# Reading a nanobody interface, one change at a time

The starting design is a nanobody that rests its binding loops against a mostly helical face of a DUF1273 domain-containing protein from Papillibacter cinnamivorans. Every structure here is predicted, and every shift in binding is computed from those structures rather than measured.

Target: MNDKQKICCFSGHRPAKLSFGYDEEHPDCLRLKIRLLSLIDEMSKKGVTTFLTGMAQGVDIFAAEAVIDIRRTYPEDKIRLIAVIPYEGQADRWNEKYRERYFNILAKSDDVITLQHRYTDNCMLERDRYMVDSSAYLIAVYNGSKGGTKYTIDYAIKKGLDVTIINPNTLVRENIPPSILKDLTR

Starting nanobody: EVQLVESGGGVVQPGGSLRLSCAASGFRILFYPMSWVRQAPGKGPEWVSRISVFDGTTYYADSVKGRFTISRDNSKNTLYLQMNSLRPEDTALYYCARWDFDTGEFWSSSQGTLVTVSS

Structure prediction before any mutation:
Amino acid sequence: MNDKQKICCFSGHRPAKLSFGYDEEHPDCLRLKIRLLSLIDEMSKKGVTTFLTGMAQGVDIFAAEAVIDIRRTYPEDKIRLIAVIPYEGQADRWNEKYRERYFNILAKSDDVITLQHRYTDNCMLERDRYMVDSSAYLIAVYNGSKGGTKYTIDYAIKKGLDVTIINPNTLVRENIPPSILKDLTR
Amino acid sequence: EVQLVESGGGVVQPGGSLRLSCAASGFRILFYPMSWVRQAPGKGPEWVSRISVFDGTTYYADSVKGRFTISRDNSKNTLYLQMNSLRPEDTALYYCARWDFDTGEFWSSSQGTLVTVSS
Repeated sequence: MNDKQKICCFSGHRPAKLSFGYDEEHPDCLRLKIRLLSLIDEMSKKGVTTFLTGMAQGVDIFAAEAVIDIRRTYPEDKIRLIAVIPYEGQADRWNEKYRERYFNILAKSDDVITLQHRYTDNCMLERDRYMVDSSAYLIAVYNGSKGGTKYTIDYAIKKGLDVTIINPNTLVRENIPPSILKDLTR
Repeated sequence: EVQLVESGGGVVQPGGSLRLSCAASGFRILFYPMSWVRQAPGKGPEWVSRISVFDGTTYYADSVKGRFTISRDNSKNTLYLQMNSLRPEDTALYYCARWDFDTGEFWSSSQGTLVTVSS
């Protein structure tokens, strides 16, 4: 995928780190999902046509569903969803409701990239790097805690991506523009 | 540029009906909470109605429940307010507003459309 300027990836917390946890009927969860829709629409207006999701429980799944909803509602935008799976068994130990949802999303995805067959200690970080390396934009839902979301944000900043950070509680965004060196080479 | 343009106001008798429209450009209304607000002469703004994005759940101020209906047409990017059984106290400048996620407030770019209910 050589046209990075048309690609946005997602990063964000699993349910345990979100104030509403697994209660997706909670108003805060509904508000986060609405915010993701608005951000994806903004990216589409910037010329983004491809969205990458890591398919982890929580934000990755919310973002995947938001892309699918926009694609269905506005097919003329021709946006695509690509699932980037760290290893084949990612959802093997998930409860049945979440596993069914996972496979339904994969069935609706425009492509599924599985990076390796079995789990390794670094497979999640390698999936995150793959997505960032393929993208010009990152939308991250981040509350300040340590973990994979912080790693992905830091890596994206280092790589010069246009980074949008959303606080999952306030929904206020912070933008980190691409590095100035990248701008000067154009 | 984000813009909201209201229309459909006018002069109507008590008990009459009007349908207000709010055409949005620069964003898609499906993806934002949207509301109607009114401001009567010499008074502050009063919230009238709101529509949720995901499930389209509607909310109304007590003063208009059962008489007003908020709706939207995503293909026209337009928000509506159907106003029935109008009363003189409904006389106001009506405007639509979009949720601003960064400020946590509803925002409008326009001056609204005037509704006058008088005999």

Residues are numbered sequentially along each chain, not by an antibody scheme. In the binder's first loop, R28 pairs with the target's D41 and D77, F31 lies against L37, D41, I70 and Y74, and Y32 rests on S38. From the second loop, V53 and F54 meet the helix around target I34. From the third, F101 covers target I34 and R35, while D102 pairs with R35 and R173.

Each round alters the best design so far, called the parent.

## 1. What does G26Y/R28W do?

Binder G26 has no stable contact, while R28 lies against target Y74 and forms salt bridges with D41 and D77. With aromatics at both positions, the variant underperforms the parent in silico. No reliable pose emerges. Losing the salt bridges is a plausible cause, but replacing a flexible glycine could also strain the loop.

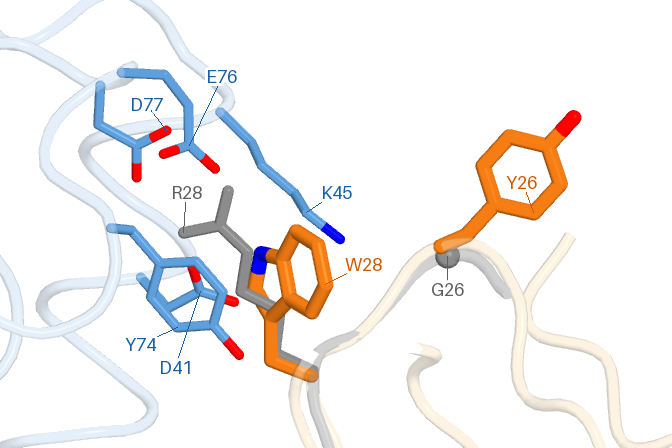
G26Y/R28W on the parent's pose near target D41, Y74 and D77, with old side chains gray, new ones orange and target residues blue. These views use one predicted model apiece and draw its polar contacts as dashes; the discussion ignores those that don't recur across predictions.

## 2. How does D102I fare?

The binder's D102 pairs with target R35 and R173 and hydrogen bonds to the backbone of R173. Isoleucine underperforms in silico, and the binder's placement becomes uncertain. A hydrocarbon side chain can make none of those polar links, which probably explains the drop.

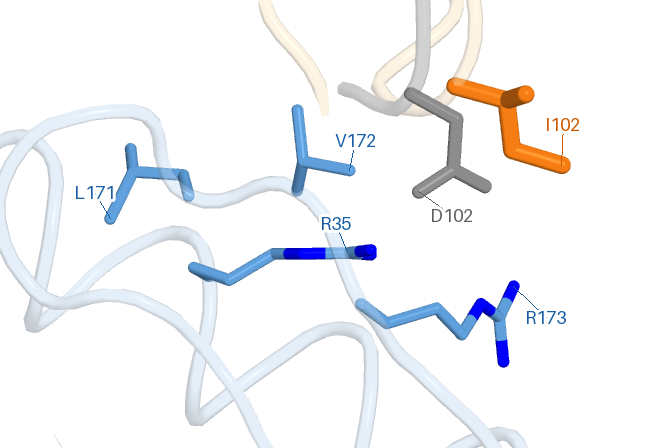
D102I on the parent's pose, beside target R35 and R173.

## 3. What comes of R28M/F54Y?

Methionine removes the charge that binder R28 offers target D41 and D77. Tyrosine adds a hydroxyl to F54, which touches target K33, I34 and L37. In silico, the pair underperforms the parent. With no dependable structure, the lost charge is a suspect, but the two effects cannot be separated.

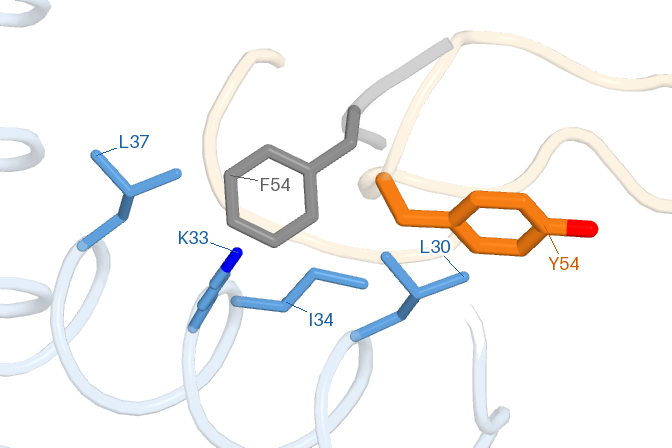
F54Y on the parent's pose, with target K33, I34 and L37.

## 4. Does L30I/F31Y make a difference?

Binder L30 only grazes target T73 and Y74, whereas F31 sits among L37, D41, I70 and Y74. The variant runs about level with the parent in silico and is not kept.

I30 brushes target Y74, and Y31 keeps the old ring's partners while adding S38. Elsewhere, binder R28 gains a backbone hydrogen bond to D41, F54 trades target L37 for R31, and F101 leaves I34. These conservative changes seem tolerated together, with gains and losses perhaps cancelling.

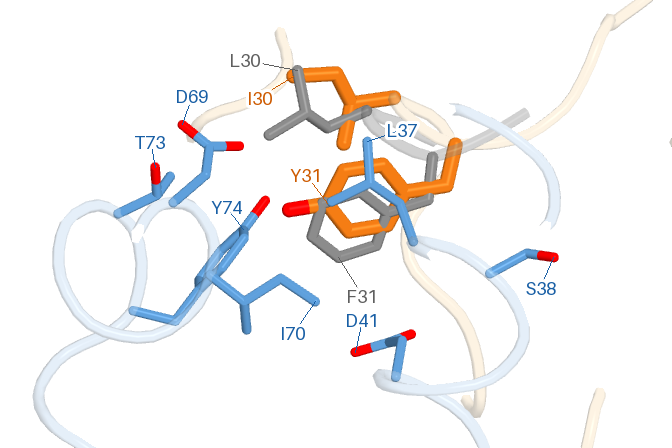
L30I/F31Y among target L37, S38, D41, I70, T73 and Y74.

## 5. What happens with R28M/F31E?

This round neutralizes binder R28, the partner of target D41 and D77, and puts an acid where F31 meets L37, D41, I70 and Y74. The result underperforms in silico and has no trustworthy pose. Glutamate would face both greasy side chains and the negative D41, a likely mismatch on top of the missing salt bridges.

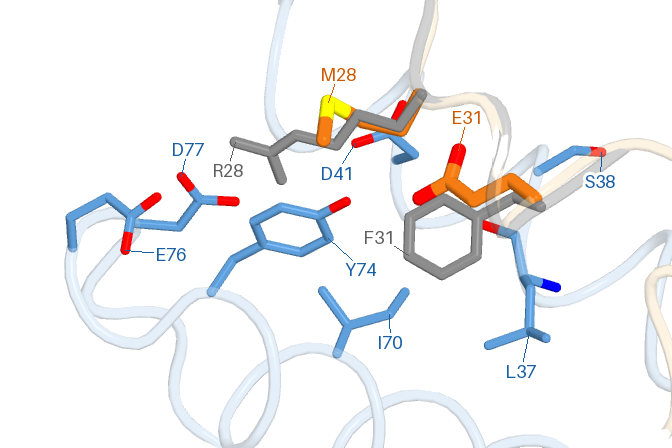
R28M/F31E on the parent's pose, near target L37, D41, I70, Y74 and D77.

## 6. How does R28K compare?

Lysine retains the positive charge that binder R28 presents to target D41 and D77. It underperforms arginine in silico, leaving the complex poorly defined. Charge alone is apparently not enough: arginine's flat, branched tip may span the acids and lie against target Y74 more easily than a single amine.

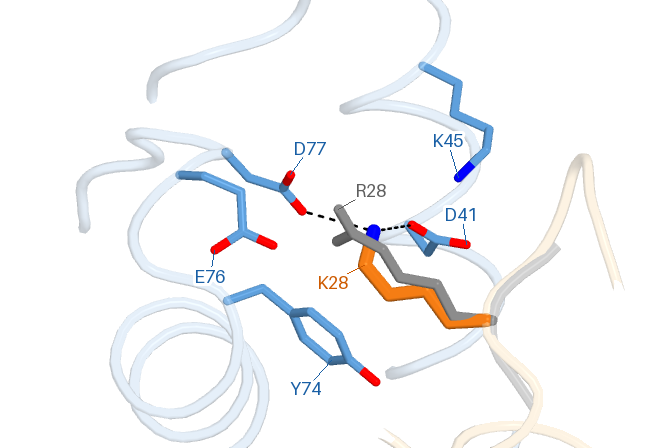
R28K with target D41, K45, Y74 and D77.

## 7. Where does R28Y/V53W lead?

Tyrosine replaces the binder arginine that bridges target D41 and D77, and tryptophan replaces the valine touching I34. This combination underperforms in silico, so the starting design remains the parent. The prediction settles on no clear pose. Crowding at I34, loss of the salt bridges or both could be responsible.

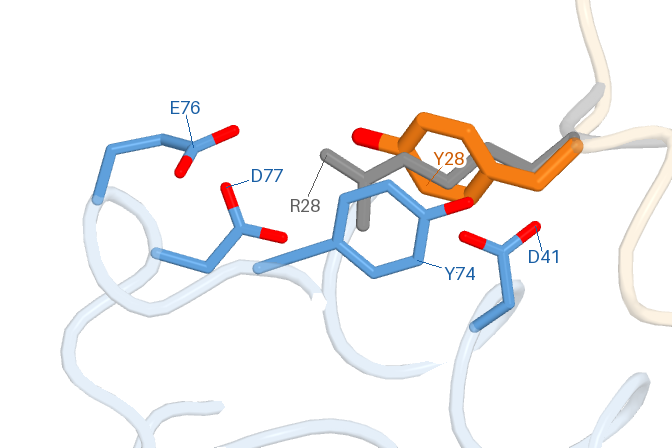
R28Y beside target D41, Y74 and D77.

## 8. What is the effect of R28H/S52E?

Binder R28, set against target D41, Y74 and D77, becomes a histidine. S52, which has no lasting target contact, becomes a glutamate. The variant outperforms the parent by a wide margin in silico, and both changes carry forward.

H28 nestles against D41, Y74 and D77, hydrogen bonds to target K45 and D77, and makes a backbone hydrogen bond to D41. Binder F101 also shifts from target I34 to S38. A neutral histidine can both donate and accept hydrogen bonds, which may suit a site with a lysine among its acids. E52 still makes no stable contact, but this round cannot divide the credit.

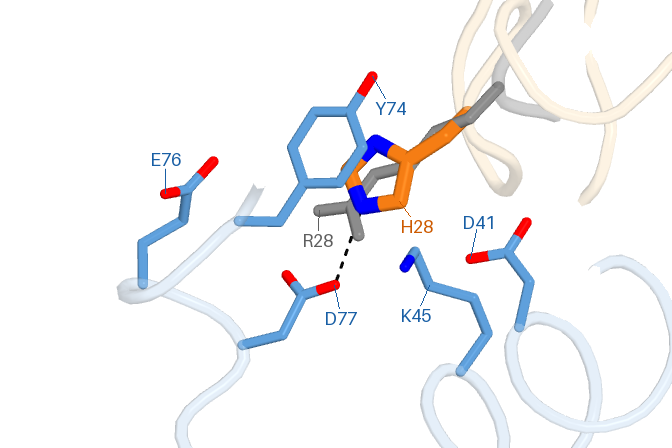
R28H with target D41, K45, Y74 and D77.

## 9. How does F27N/F101S turn out?

Two binder phenylalanines become small and polar: F27, which skims target D41 and K45, and F101, which now rests on R35 and S38. In silico the variant underperforms heavily, and it cannot be placed with confidence. Serine probably leaves the target helix uncovered, while F27 may have been supporting its own loop.

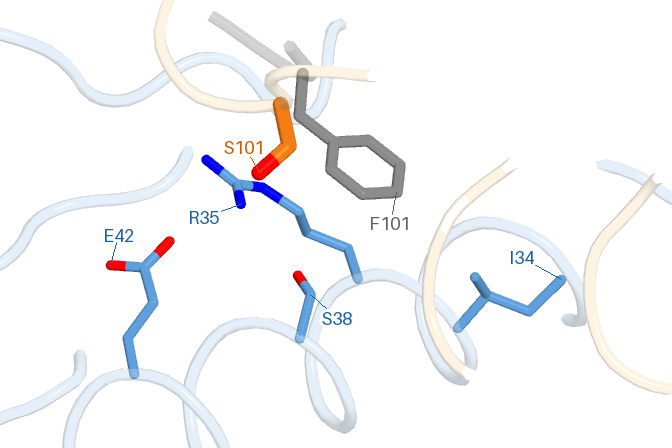
F101S on the parent's pose, near target I34, R35 and S38.

## 10. What does H28S do?

Serine replaces the binder ring that touches target D41, Y74 and D77 and hydrogen bonds to K45 and D77. It underperforms by a long way in silico. S28 keeps the backbone hydrogen bond to D41, and both touches and hydrogen bonds to Y74, but the links to K45 and D77 vanish. Serine seems too short to span the site.

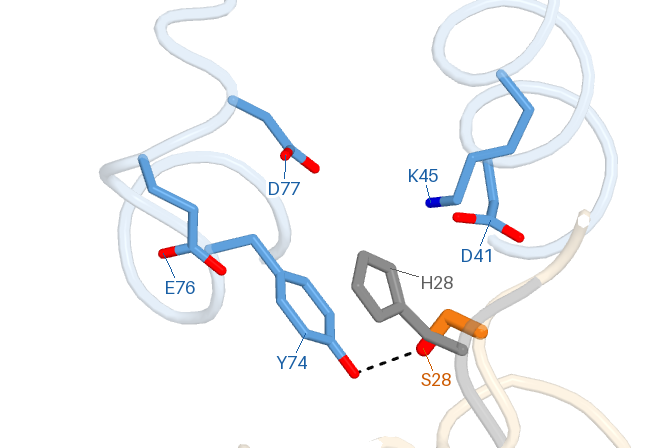
H28S among target D41, K45, Y74 and D77.

## 11. What follows from G26D/D102S?

The binder gains an acid at G26, which brushes target K45, and gives one up at D102, the partner of R35 and R173. This design greatly underperforms the parent in silico and yields no convincing pose. Given round 2, losing D102 is the likelier cause, although neither change is tested alone here.

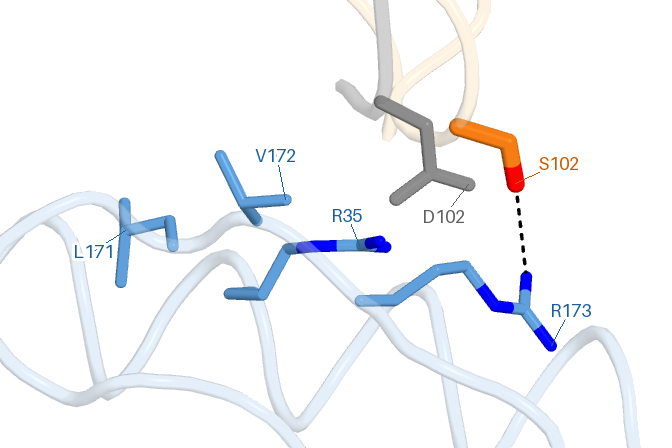
D102S beside target R35 and R173.

## 12. How does F27K/F101Q fare?

Lysine replaces binder F27 at the fringe of target D41 and K45, and glutamine replaces F101 over R35 and S38. The pair underperforms sharply in silico, with the binding geometry unresolved. Glutamine is longer than serine but still lacks a broad aromatic face. The new lysine might also disturb its loop or repel K45.

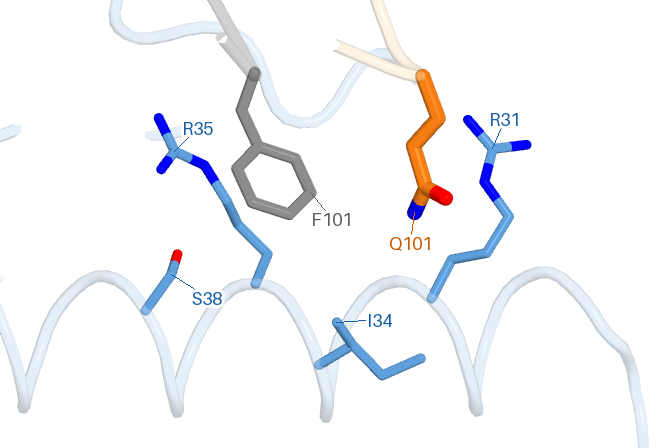
F101Q on the parent's pose, with target R31, I34, R35 and S38.

## 13. What comes of G26D/F54L?

Binder G26 lightly touches target K45, and in this parent F54 has no consistent contact. The variant outperforms the parent in silico and takes its place.

L54 now rests on target L37, while D26 still only grazes K45. Leucine may fit the helix better than a rigid ring, and the aspartate may add some attraction to the lysine. Their separate contributions are unknown.

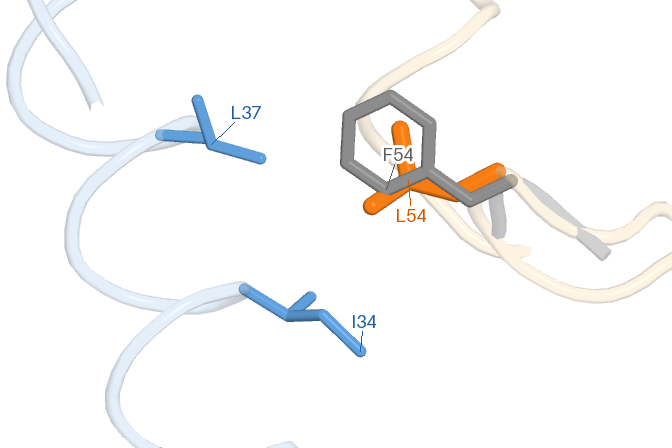
F54L with target I34 and L37.

## 14. Does F31M make a difference?

A flexible hydrophobic chain replaces the binder ring lying against target L37, D41, I70 and Y74. Methionine underperforms in silico. It keeps the same partners, and new hydrogen bonds even appear, from binder Y32 to target D41 and from binder N74 to target Y74. The contacts do not explain the drop, though a flat ring may simply fill the space better.

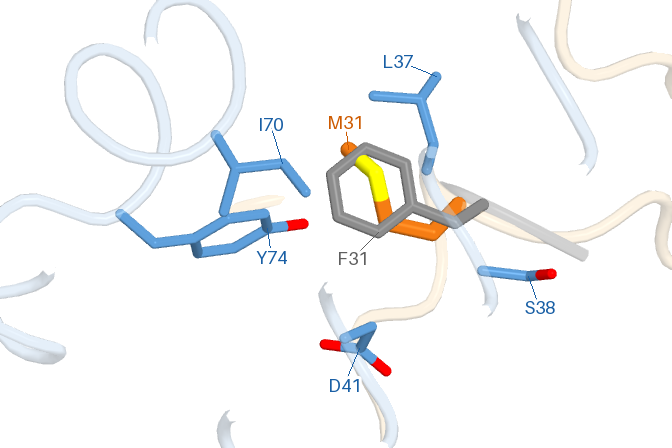
F31M among target L37, D41, I70 and Y74.

## 15. What happens with Y32Q/F101D?

Binder Y32 leans on target S38 and hydrogen bonds to its backbone, while F101 covers R35 and S38. With both rings replaced, the design underperforms severely in silico. No reliable pose is available, but stripping aromatic cover from this helix is a reasonable explanation. An acid that could pair with R35 evidently does not compensate.

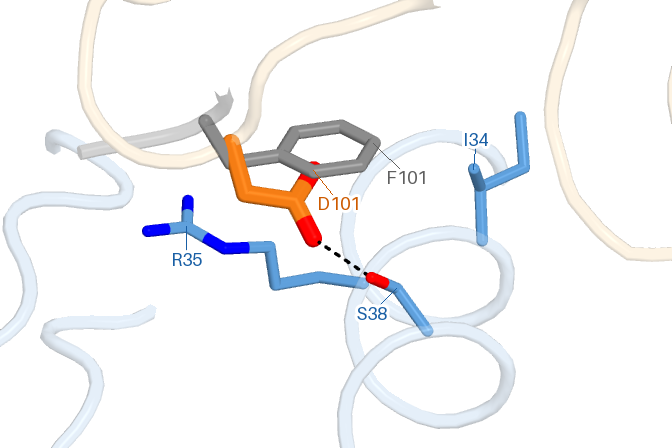
F101D near target I34, R35 and S38.

## 16. How does H28R compare?

The starting arginine returns in place of binder H28, which hydrogen bonds to target K45 and D77. In silico it underperforms by a large margin.

R28 restores the salt bridges with D41 and D77 but brings its positive charge close to K45. Binder F101 regains target I34, and Y32 loses its hydrogen bond to S38. Repulsion from K45 plausibly offsets the salt bridges. Because E52 stays in place, this comparison shows that the histidine itself matters to the prediction.

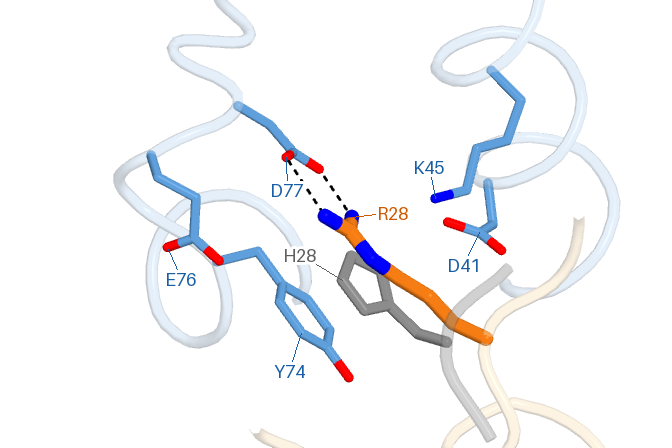
H28R with target D41, K45, Y74 and D77.

## 17. What is the effect of V53A?

Alanine trims the branched binder side chain that touches target I34. It outperforms valine in silico, and the variant becomes the parent. A53 still reaches I34, and its neighbour L54 now does too. The smaller residue probably lets the loop settle more snugly against the helix.

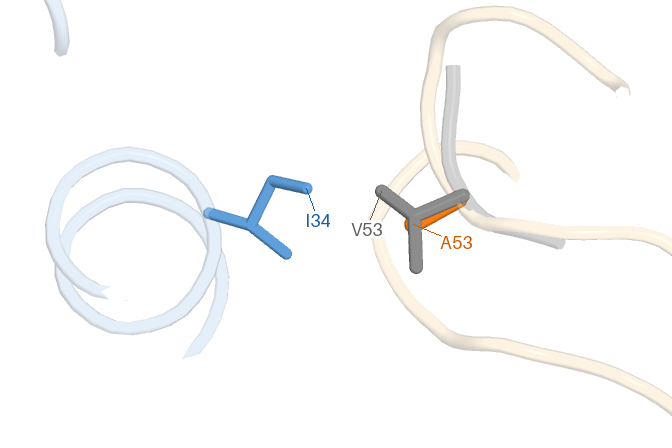
V53A beside target I34.

## 18. Where does H28K lead?

Lysine replaces binder H28, the hydrogen-bond partner of target K45 and D77. The variant underperforms in silico, so histidine stays. K28 forms salt bridges with D41 and D77 but, like arginine, sits near the positive K45. Target S38 gains contact with binder F31 while losing F101 and its hydrogen bond from Y32. Again, a full positive charge seems to suit this mixed site less well than histidine.

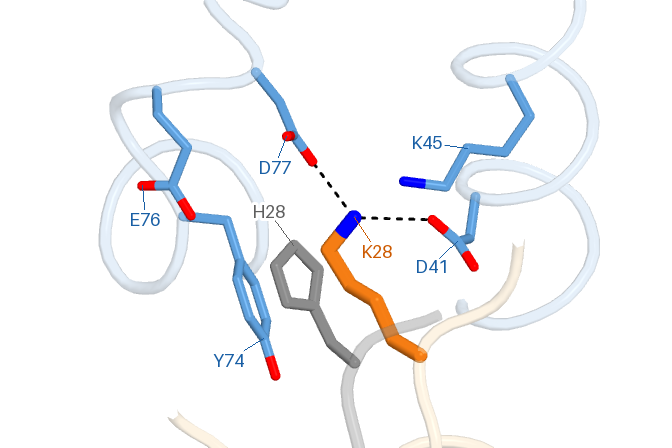
H28K among target D41, K45, Y74 and D77.

## What does this target want from a binder?

The best design is the one from round 17, G26D/R28H/S52E/V53A/F54L. It far outperforms the start in silico, and its interface is predicted with confidence.

Final nanobody: EVQLVESGGGVVQPGGSLRLSCAASDFHILFYPMSWVRQAPGKGPEWVSRIEALDGTTYYADSVKGRFTISRDNSKNTLYLQMNSLRPEDTALYYCARWDFDTGEFWSSSQGTLVTVSS

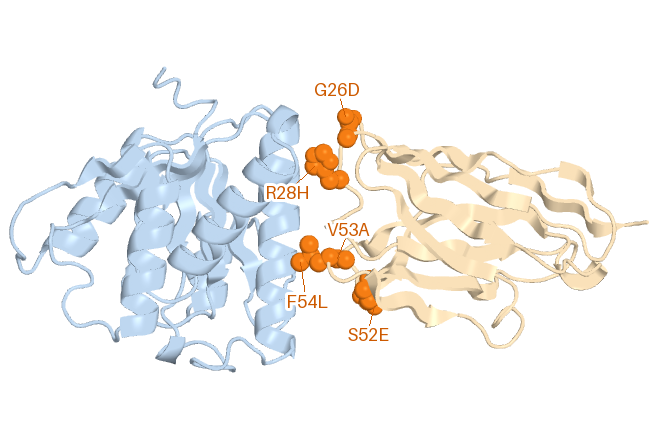
The final complex, with the target pale blue, the binder pale orange and the side chains of G26D/R28H/S52E/V53A/F54L as orange spheres.

The predictions favor two polar anchors. Histidine at binder position 28 fits against target D41 and Y74 while hydrogen bonding to both K45 and D77. Aspartate at 102 engages target R35 and R173.

Between the anchors, they favor aromatic cover. Binder position 31 suits a ring against target L37, I70 and Y74, with phenylalanine retained and tyrosine apparently tolerated, and binder L30 adds contact with Y74. The binder's Y32 and F101 cover target S38 and R35, although both were only ever replaced alongside another residue. Against target I34 and L37, modest hydrophobic side chains do best: alanine at 53 and, less certainly, leucine at 54. Binder D26 and E52 are carried along without separate evidence of benefit.

On these predictions, avoid a positive charge or a very short side chain at 28, loss of the acid at 102, and non-aromatic replacements for the central rings. Bulk at 53 is probably unhelpful too. Above all, consider a position's whole neighbourhood: the target's D41 and D77 invite a positive partner, but with K45 alongside them, histidine is predicted to bind better.